The target is a SpoU-type tRNA/rRNA methyltransferase domain-containing protein from Planctomycetota: MDPQGALPPVIDVAVDDPRLDRFRGVRDRELRGTLGLHAIESERVVRRFLAAALRRRAHPMPPVLEPHALLVTPDACERLADLTAHFPALAVYRCSDERALHGITGYTMHSGAILLGVRHDDGSLTDLDAWLARTPHEPRELLVALDGITQTDNVGAIFRNAASFGARAAILSPRASDPFLRKTLRVSMGRALNIPWCRADAAEWPACLDRLRRDHGYAIVAAEDTPDAVELARFTAVARSIPARMIVVFGAEQDGVSRAVLDLADAVVKIPMLRAGSALARDLADDPPSLNVSIASAVMLHGLLADAS

The starting design is a 64-residue minibinder: MIKVYKIILFNKKGESVEQPLFVNEGDSIEEVLSIHYAQKWVKALVYKEGEDTPKEIILKKVKK

The predicted pose of the binder on its target:
Amino acid sequence: MDPQGALPPVIDVAVDDPRLDRFRGVRDRELRGTLGLHAIESERVVRRFLAAALRRRAHPMPPVLEPHALLVTPDACERLADLTAHFPALAVYRCSDERALHGITGYTMHSGAILLGVRHDDGSLTDLDAWLARTPHEPRELLVALDGITQTDNVGAIFRNAASFGARAAILSPRASDPFLRKTLRVSMGRALNIPWCRADAAEWPACLDRLRRDHGYAIVAAEDTPDAVELARFTAVARSIPARMIVVFGAEQDGVSRAVLDLADAVVKIPMLRAGSALARDLADDPPSLNVSIASAVMLHGLLADAS
Amino acid sequence: MIKVYKIILFNKKGESVEQPLFVNEGDSIEEVLSIHYAQKWVKALVYKEGEDTPKEIILKKVKK
């Protein structure tokens, strides 16, 4: 272990410096597939990543991105120094200005920072199970489960919502897009880096939800409009009695929550939209409205986690 | 403070599942069970830690 107190060296670099090759127009797929690297773009998201990496040192749960290399303009370098100081193994490359940064990356960025994180381990359901067993619980907590949600925009937005309302962790069905994709990190504003997550493999989904119920006491709550669904307002009317633990499952836009998950669910909860009997409800009787799943997740999570006292 | 119970839930067909139940201190066990479980389950047996004799609770569905 290196001695405490050393600041990572800041290395001034010219645009053609060969140490910057991994930043030069490299496609996200190539970075992840060949090098195990994930691009984290913009100073704001880089800041969130570094802060999250520090907080998770006490109770790590794979997948974890370790800071590997940072390319930064002088102003961003100064603003990030309070966080980079905690990562002595992080290579910090300072280019001359924003134009130099764009010349290296080959595209325009909103701010002068891009970080490459390395993923040593994929997270598994076994890792999540162990992490839940060894970490402190809150009196009221919620896991988010994404059933068949594969598009990066929806995954990213749901992670942003989950972090905003304080979900404890996320569980993804087998075909979900990787939350650490460059686009997903951008859509989530880096919030995919703030909460632990794992993707279940096909052999474990959705039975893993039942295992979490059995082992950790999580009620399985499906967010879906079924004949037996309870309206969100009635489900939360006993806010003082909201369960200590639940898994809220959101389903794909086209097919909703799968039948297999609905069969496991302890409760089904819906967001009422049009009031029955209204003129618009009669006009739309053959084509009832629905919410995009990312919006539905915000409404559900706010209702379930926000203090209603 | 969170209290932990072992429970056994039964559905209409008589099938059952055993799991822990975590309840915030001061919350009604019956209300927690009704909100979370009554849509699928009809009865719960609730065991306090170290007790062999459970309390039987009939679950009542929350109105839609």
């Amino acid at each position: 272990m290196d001695p405490q107190g050393a600041l990572p060296p800041v290395i001034d670099v010219a645009v053609d410096d060969p140490r910057l090759d991994r930043f030069r127009g490299v496609r996200d797929r190539e970075l992840r597939g060949t090098l195990g690297l994930h691009a984290i773009e913009s100073e704001r998201v880089v800041r969130r990543f570094l802060a999250a990496a520090l907080r998770r040192r006490a109770h790590p749960m794979p997948p974890v991105l370790e800071p590997h290399a940072l390319l930064v303009t002088p102003d961003a370098c100064e603003r990030l120094a309070d966080l980079t100081a905690h990562f002595p193994a992080l290579a910090v490359y300072r280019c001359s200005d924003e134009r130099a940064l764009h010349g290296i990356t080959g595209y325009t960025m909103h701010s002068g920072a891009i970080l490459l994180g390395v993923r040593h381990d994929d997270g598994s359901l076994t890792d999540l199970d162990a992490w839940l067993a060894r970490t402190p619980h809150e009196p009221r907590e919620l896991l988010v489960a994404l059933d068949g949600i594969t598009q990066t925009d929806n995954v990213g937005a749901i992670f942003r919502n989950a972090a905003s309302f304080g979900a404890r962790a996320a569980i993804l069905s087998p075909r979900a897009s990787d939350p650490f994709l460059r686009k997903t990190l951008r859509v989530s504003m880096g919030r995919a880096l703030n909460i632990p997550w794992c993707r279940a493999d096909a052999a474990e989904w959705p039975a893993c939800l039942d295992r979490l119920r059995r082992d950790h006491g999580y009620a399985i709550v499906a967010a879906e409009d079924t004949p037996d669904a309870v309206e969100l307002a009635r489900f939360t009317a006993v806010a003082r009695s909201i369960p200590a633990r639940m898994i809220v499952v959101f389903g794909a836009e086209q097919d909703g929550v799968s039948r297999a998950v609905l069969d496991l669910a302890d409760a089904v909860v819906k967001i009422p939209m049009l009031r029955a009997g209204s003129a618009l409800a009669r006009d739309l009787a053959d084509d009832p409205p629905s919410l995009n799943v990312s919006i539905a997740s915000a409404v559900m999570l706010h209702g379930l986690l926000a203090d209603a006292s | 403070m969170i209290k932990v119970y072992k429970i056994i839930l039964f559905n209409k067909k008589g099938e059952s599942v055993e799991q822990p139940l975590f309840v915030n201190e001061g919350d009604s066990i019956e209300e927690v069970l009704s909100i979370h479980y009554a849509q699928k389950w009809v009865k719960a047996l609730v065991y306090k830690e170290g007790e062999d004799t459970p309390k039987e609770i009939i679950l009542k569905k929350v109105k839609k």

The site combines a nonpolar patch (F235, V238, I242, P243) with loop backbone available for hydrogen bonds, flanked by acidic D228, D263 and D266 and basic R213, R234 and R240. Throughout, residues numbered above 64 are the target's, and the rest are the binder's. The binder starts out touching the site mainly through its second strand, its helix and the following loop, and its tail.

All structures and outcomes here come from computation, and none from experiment. Each candidate is compared with the parent sequence, the best design so far.

## Candidate 1

K40D+K63S+K64R is a large predicted loss for binding. In the parent sequence, K40 hydrogen-bonds to the backbone of D263 and L264, K63 bonds through its backbone to R234, and K64 forms a salt bridge with D228. The candidate cannot be placed reliably, so repulsion between D40 and the target's D263 and D266 is only a guess.

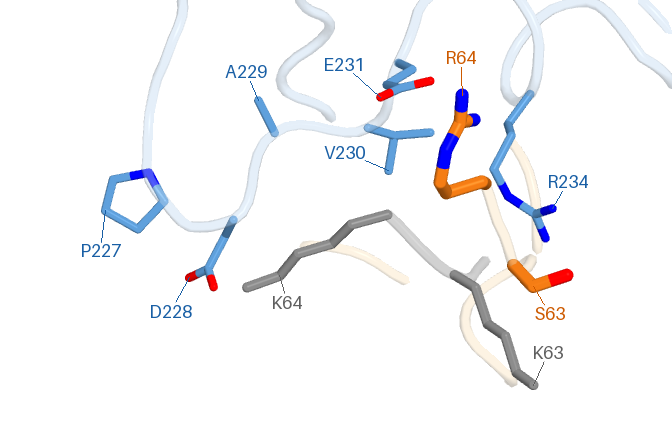
K64R and K63S overlaid on the parent's pose near D228, E231 and R234, with old side chains gray, new ones orange and target residues blue. Only one of the repeated predictions is pictured each time, with dashes for its possible hydrogen bonds; the discussion ignores those that don't recur across predictions.

## Candidate 2

The V17F+P20D+Y37R+Q39F variant shows sharply reduced predicted binding. It replaces strand residues lying along R214 to G217, the helix tyrosine against A219 and D266, and the loop glutamine bonded to the V268 backbone. No dependable pose emerges to show which change matters.

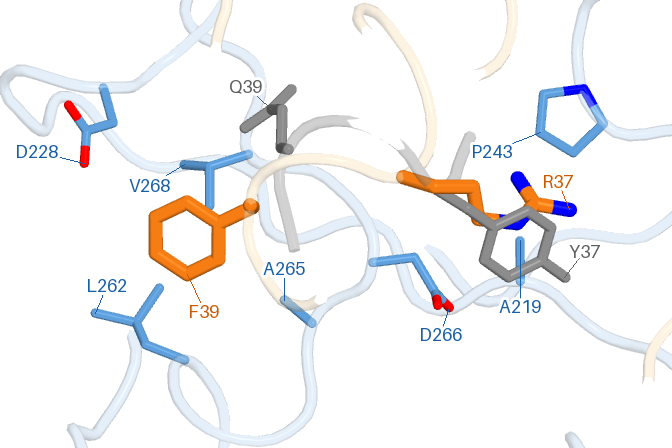
Q39F and Y37R beside target A219, P243, D266 and V268.

## Candidate 3

The F22L+V23G+K64Q variant's modelled engagement with the target intensifies, and it becomes the parent sequence. The pose shifts: where F22 rests on R245, L22 contacts P139, R140, I242 and A244 and pairs its backbone with I242. G23 grazes S241, and Q64 trades the D228 salt bridge for contact with A229. Smaller side chains may let the strand approach the target loop, though no substitution is tested alone.

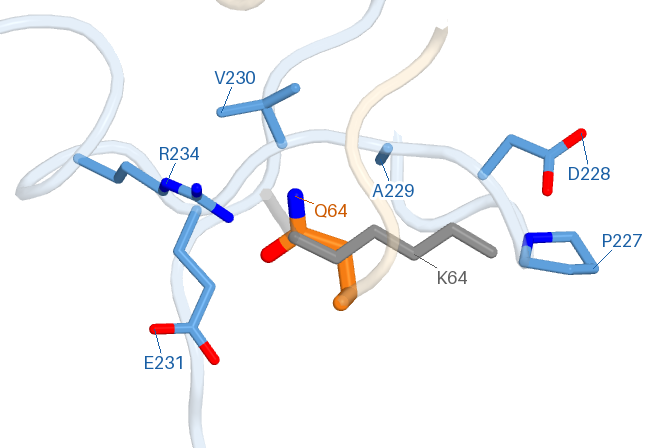
K64Q near target P227, D228 and A229.

## Candidate 4

According to the model, P20K+H36I+K63E likely diminishes binding greatly. K20 gives up proline's contacts with A244 and R245, including a backbone hydrogen bond. In the helix, I36 still meets F235 but loses histidine's bond to that backbone and its contacts with I242 and P243. E63 lets go of R234. Strand, helix and tail loosen together, so blame cannot be assigned.

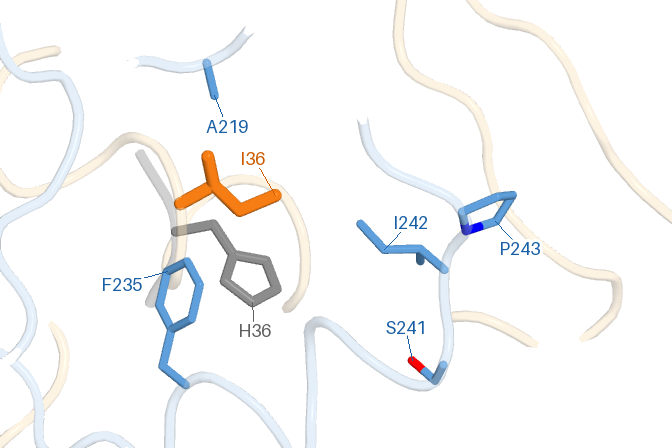
H36I beside target F235, I242 and P243.

## Candidate 5

Applied to this binder, E18A+D27L+I35A+W41N is predicted to be highly detrimental. The parent's loop residue D27 forms a salt bridge with R240 and hydrogen bonds with S241, which a leucine side chain cannot do. I35 leans on R234 and F235, and W41 bonds to D266. Removing these interactions plausibly hurts, but the new pose is too uncertain to read.

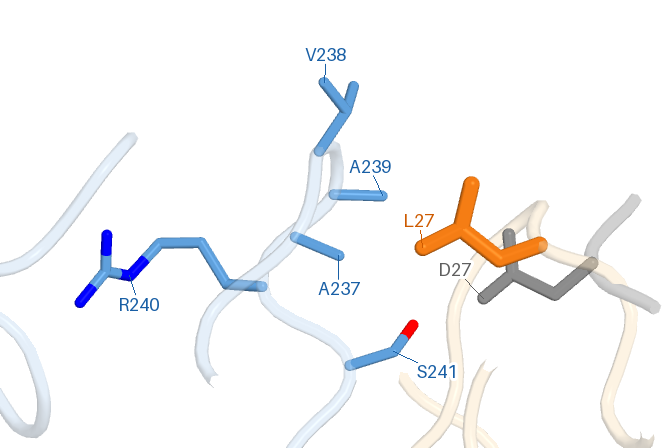
D27L beside target A239, R240 and S241.

## Candidate 6

E15Q+Q19M+Q39A yields a binder expected to grip far less firmly than the parent sequence. Position 15 stays off the target, while M19 keeps G217 and exchanges A219 for R213. A39 has no amide to bond with the V268 backbone, and P20 also loses its pairing with A244. Losing these two anchors may explain the decline.

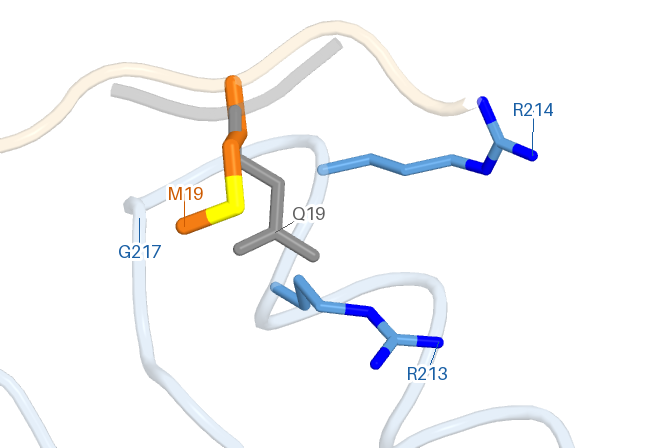
Q19M near target R213, R214 and G217, with the parent overlaid on the new pose.

## Candidate 7

E15Q+V32Q+I35Y+V62D is a large loss for computed binding. The helix gains hydrogen bonds, from Q32 to S241 and Y35 to R234, while D62 only brushes R234. However, L21 and L22 both leave I242, and N24 loses its backbone bond to S241. The larger helix residues may make their new bonds at the strand's expense.

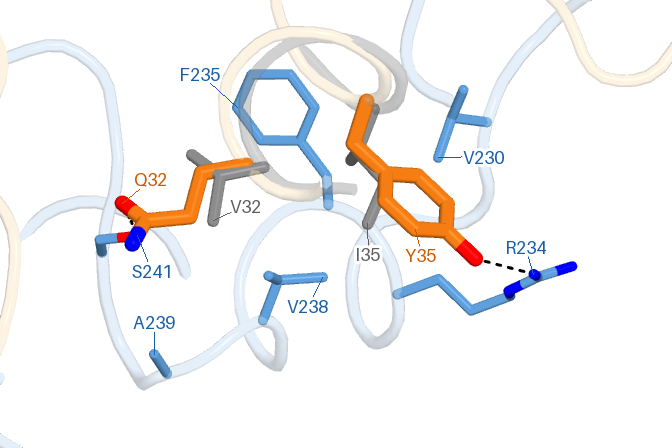
I35Y and V32Q among target R234, V238 and S241.

## Candidate 8

The P20V+L22F+Q64M variant shows reduced binding in the prediction. Both strand positions keep their backbone pairing, but V20 loses G217 and R245, and F22 lacks leucine's packing against I242. M64 leaves A229, and the D27 salt bridge to R240 disappears. Backbone pairing alone seems insufficient to preserve the fit.

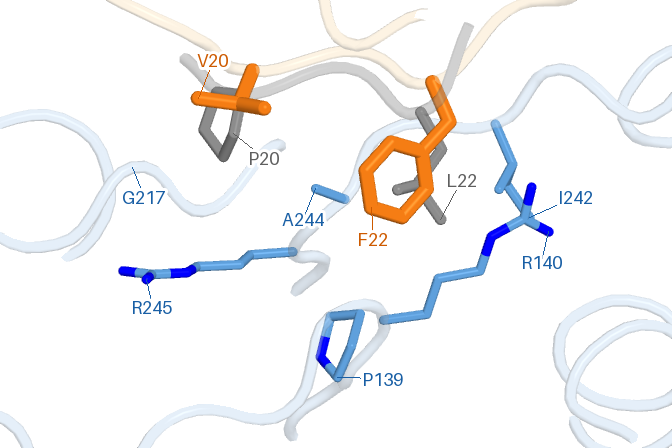
L22F and P20V near target P139, R140, I242 and A244.

## Candidate 9

The V17F+V32A+Q39A+K63Y variant's predicted engagement fades markedly. F17 stays on R213, the shorter A32 loses S241, and Y63 moves from R234 to D228. A39 gains a backbone bond with D266 but forfeits the one to V268. As in candidate 6, alanine here accompanies loss of the pairing between P20 and A244, suggesting that Q39 helps position the whole binder.

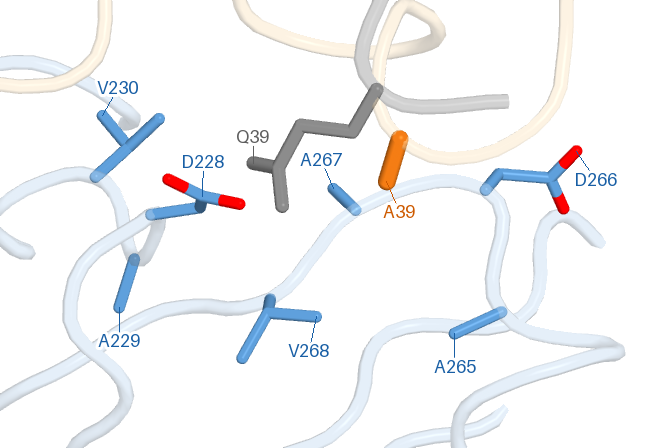
Q39A beside target D266, A267 and V268.

## Candidate 10

From what the model says, E15I+V32I+Q39F likely diminishes binding. In a shifted pose, I15 skims D210 and R213, and the I32 backbone bonds to S241. F39 nestles against V221, F235, P243, D266 and A267, but loses the V268 hydrogen bond. Broader nonpolar contact may be a poor substitute for that directional link.

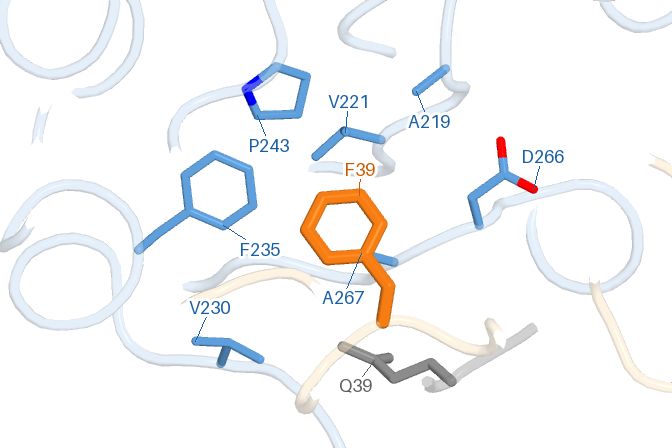
Q39F among target V221, F235, P243 and A267.

## Candidate 11

In this binder, E15D+S16A+Y37E is predicted to be severely detrimental to binding. Of these positions, only Y37 steadily touches the target in the parent sequence, lying against P243 and D266. Glutamate would replace its ring with a negative charge beside an aspartate. That is a reasonable suspect, although there is no trustworthy pose to confirm it.

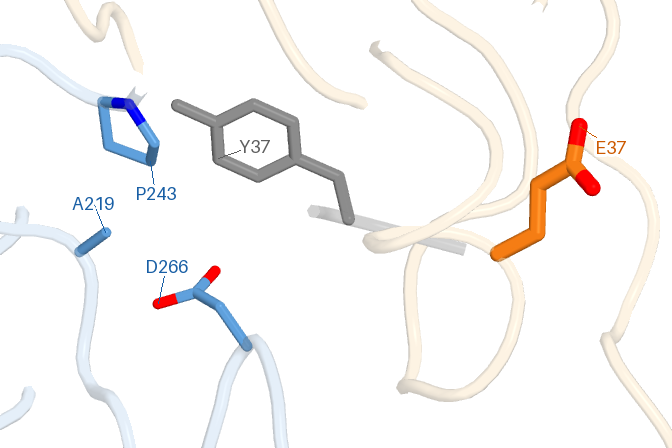
Y37E overlaid on the parent's pose near target A219, P243 and D266.

## Candidate 12

P20K+H36I+W41R+K55E yields a binder predicted to grip more firmly, and it becomes the parent sequence. The pose shifts, with I36 against F235 and P243, I2 reaching P139 and Y5 reaching I242. K20 makes only glancing contact, and L22 now supplies the backbone pairing with A244. R41 gives up tryptophan's contacts with R213 and D266, and position 55 remains off the interface.

Candidate 4 also contains P20K+H36I, so the opposite outcome depends on adding W41R+K55E, keeping K63, or both. Neither R41 nor E55 has a steady contact to explain it.

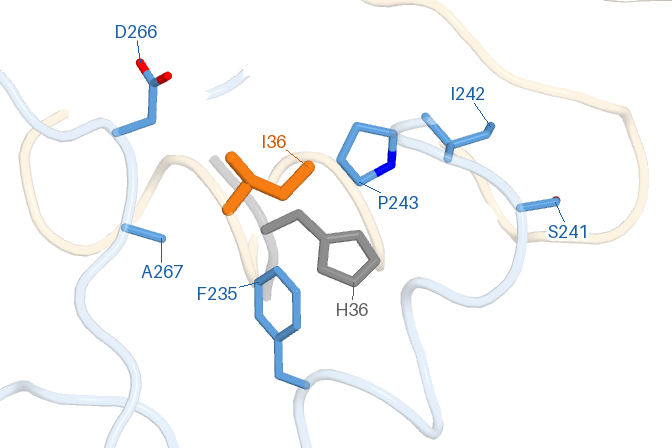
H36I near target F235, P243 and D266.

## Candidate 13

G23K+Q39E+Q64K is a large predicted loss for binding. K23 hardly meets S241, and K64 exchanges a hydrogen bond to the A229 backbone for contact with D228. E39 loses the V268 bond and puts a negative charge near D228, probably an unfavorable pairing. The pose moves, taking I2 off P139 and Y5 off I242.

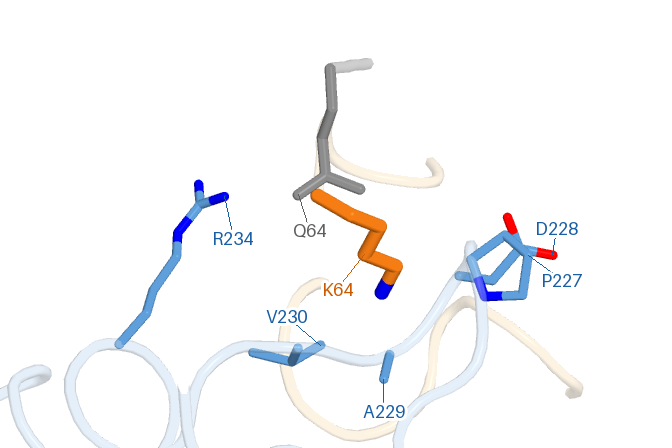
Q64K near target D228 and A229, with the parent overlaid on the new pose.

## Candidate 14

The Y5G+I29A+Q64R variant shows greatly reduced binding in the model. G5 and A29 no longer reach I242, and L21 also comes away from I242 and P243. R64 touches D228 and A229 without glutamine's hydrogen bond. Trimming these side chains may dismantle the nonpolar cluster around I242, and glycine may also weaken the first strand.

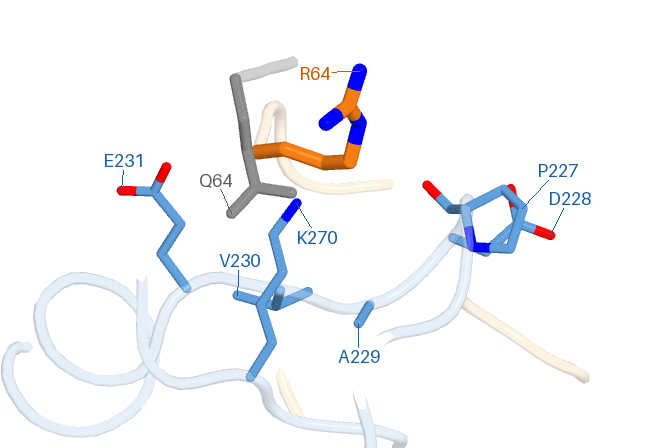
Q64R beside target D228, A229 and K270.

## Candidate 15

The L21Y+L22I+V32I variant's engagement is expected to fade steeply. Y21 loses leucine's hold on I242 and P243. I22 retains G217 and R245 but loses the backbone pairing with A244, and I32 moves from V238 and I242 to S241 and P243. This patch appears sensitive to side-chain shape as well as hydrophobicity.

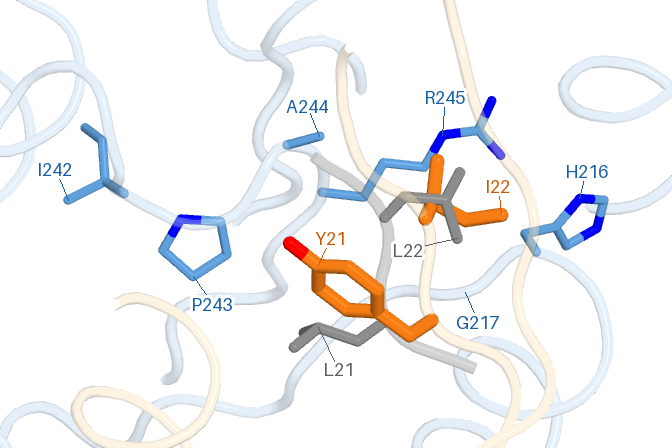
L22I and L21Y along target G217, I242, P243 and A244.

## Candidate 16

By the model's account, K20G+L21F+N24T likely diminishes binding a great deal. G20 pairs with the A244 backbone, and F21 covers S241, I242 and P243. T24 still bonds to S241 but loses the backbone-to-backbone link. Elsewhere, I2 and Y5 disengage and R41 approaches the like-charged R213, which may outweigh the local gains.

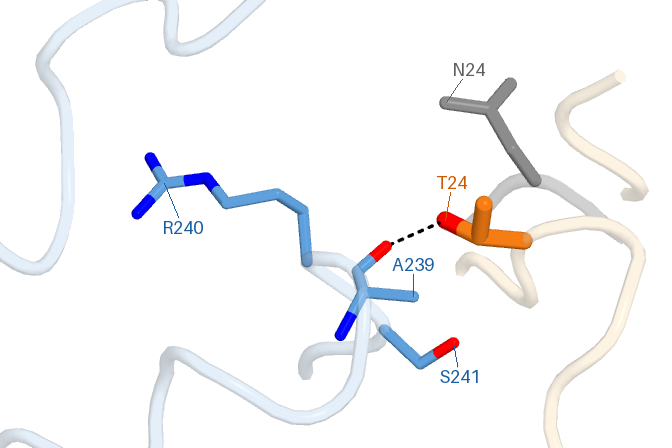
N24T near target A239, R240 and S241, with the parent overlaid on the new pose.

## Candidate 17

Applied here, Q19S+G26Y+K40N is predicted to be strongly detrimental. The pose shifts, and S19 leaves R213 to bond with D266. Y26 loses glycine's backbone bond to R240, perhaps because it restricts the loop's shape. N40 bonds only to D263, whereas the longer lysine reaches the backbone of L262, D263 and A265.

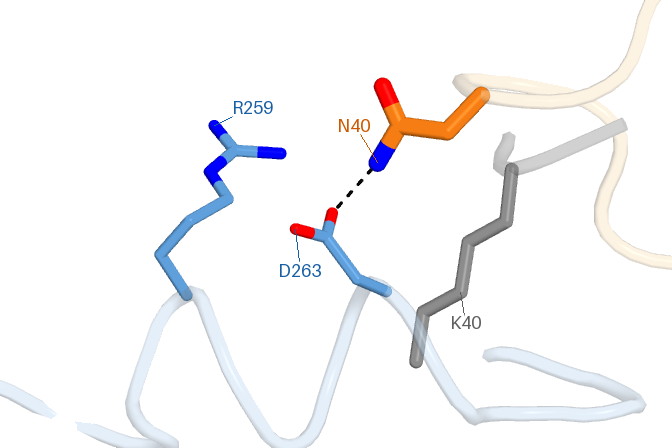
K40N near target R259 and D263, with the parent overlaid on the new pose.

## What the target wants

The best design is candidate 12, which carries F22L+V23G+K64Q and P20K+H36I+W41R+K55E and is predicted to bind far better than the start: MIKVYKIILFNKKGESVEQKLLGNEGDSIEEVLSIIYAQKRVKALVYKEGEDTPEEIILKKVKQ

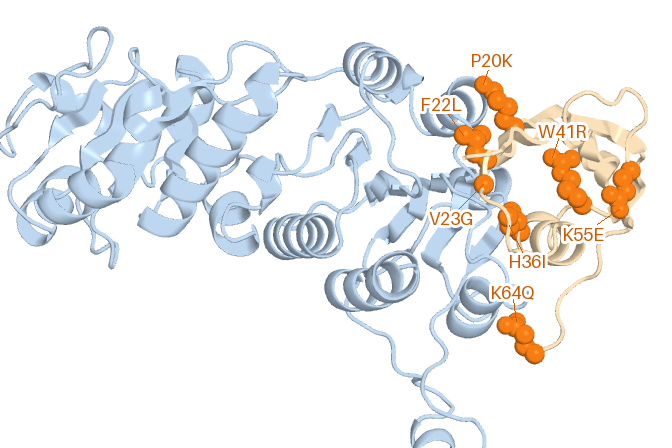
The final complex, with the target pale blue, the binder pale orange and side chains that differ from the start as orange spheres.

Because substitutions always come in groups, preferences at single positions are inferences. The predictions favor a close nonpolar fit over the target's F235, V238, I242 and P243, supplied by the binder's Y5 ring and the aliphatic L21, V32, I35 and I36. Beside this patch, they favor backbone hydrogen bonds from L22 to A244, N24 to S241 and G26 to R240, with an acidic D27 facing R240.

Across the site, they favor side chains that bond to target backbone: glutamine at 39 for V268, lysine at 40 for L262, D263 and A265, and glutamine at 64 for A229. Tyrosine at 37 adds a ring against D266.

The predictions disfavor candidates with acidic residues at 37, 39 or 40, near the target's aspartates, as well as those with aromatic residues at 21, glycine at 5, or any tested replacement of Q39. A new contact is best judged together with what it displaces elsewhere in the interface.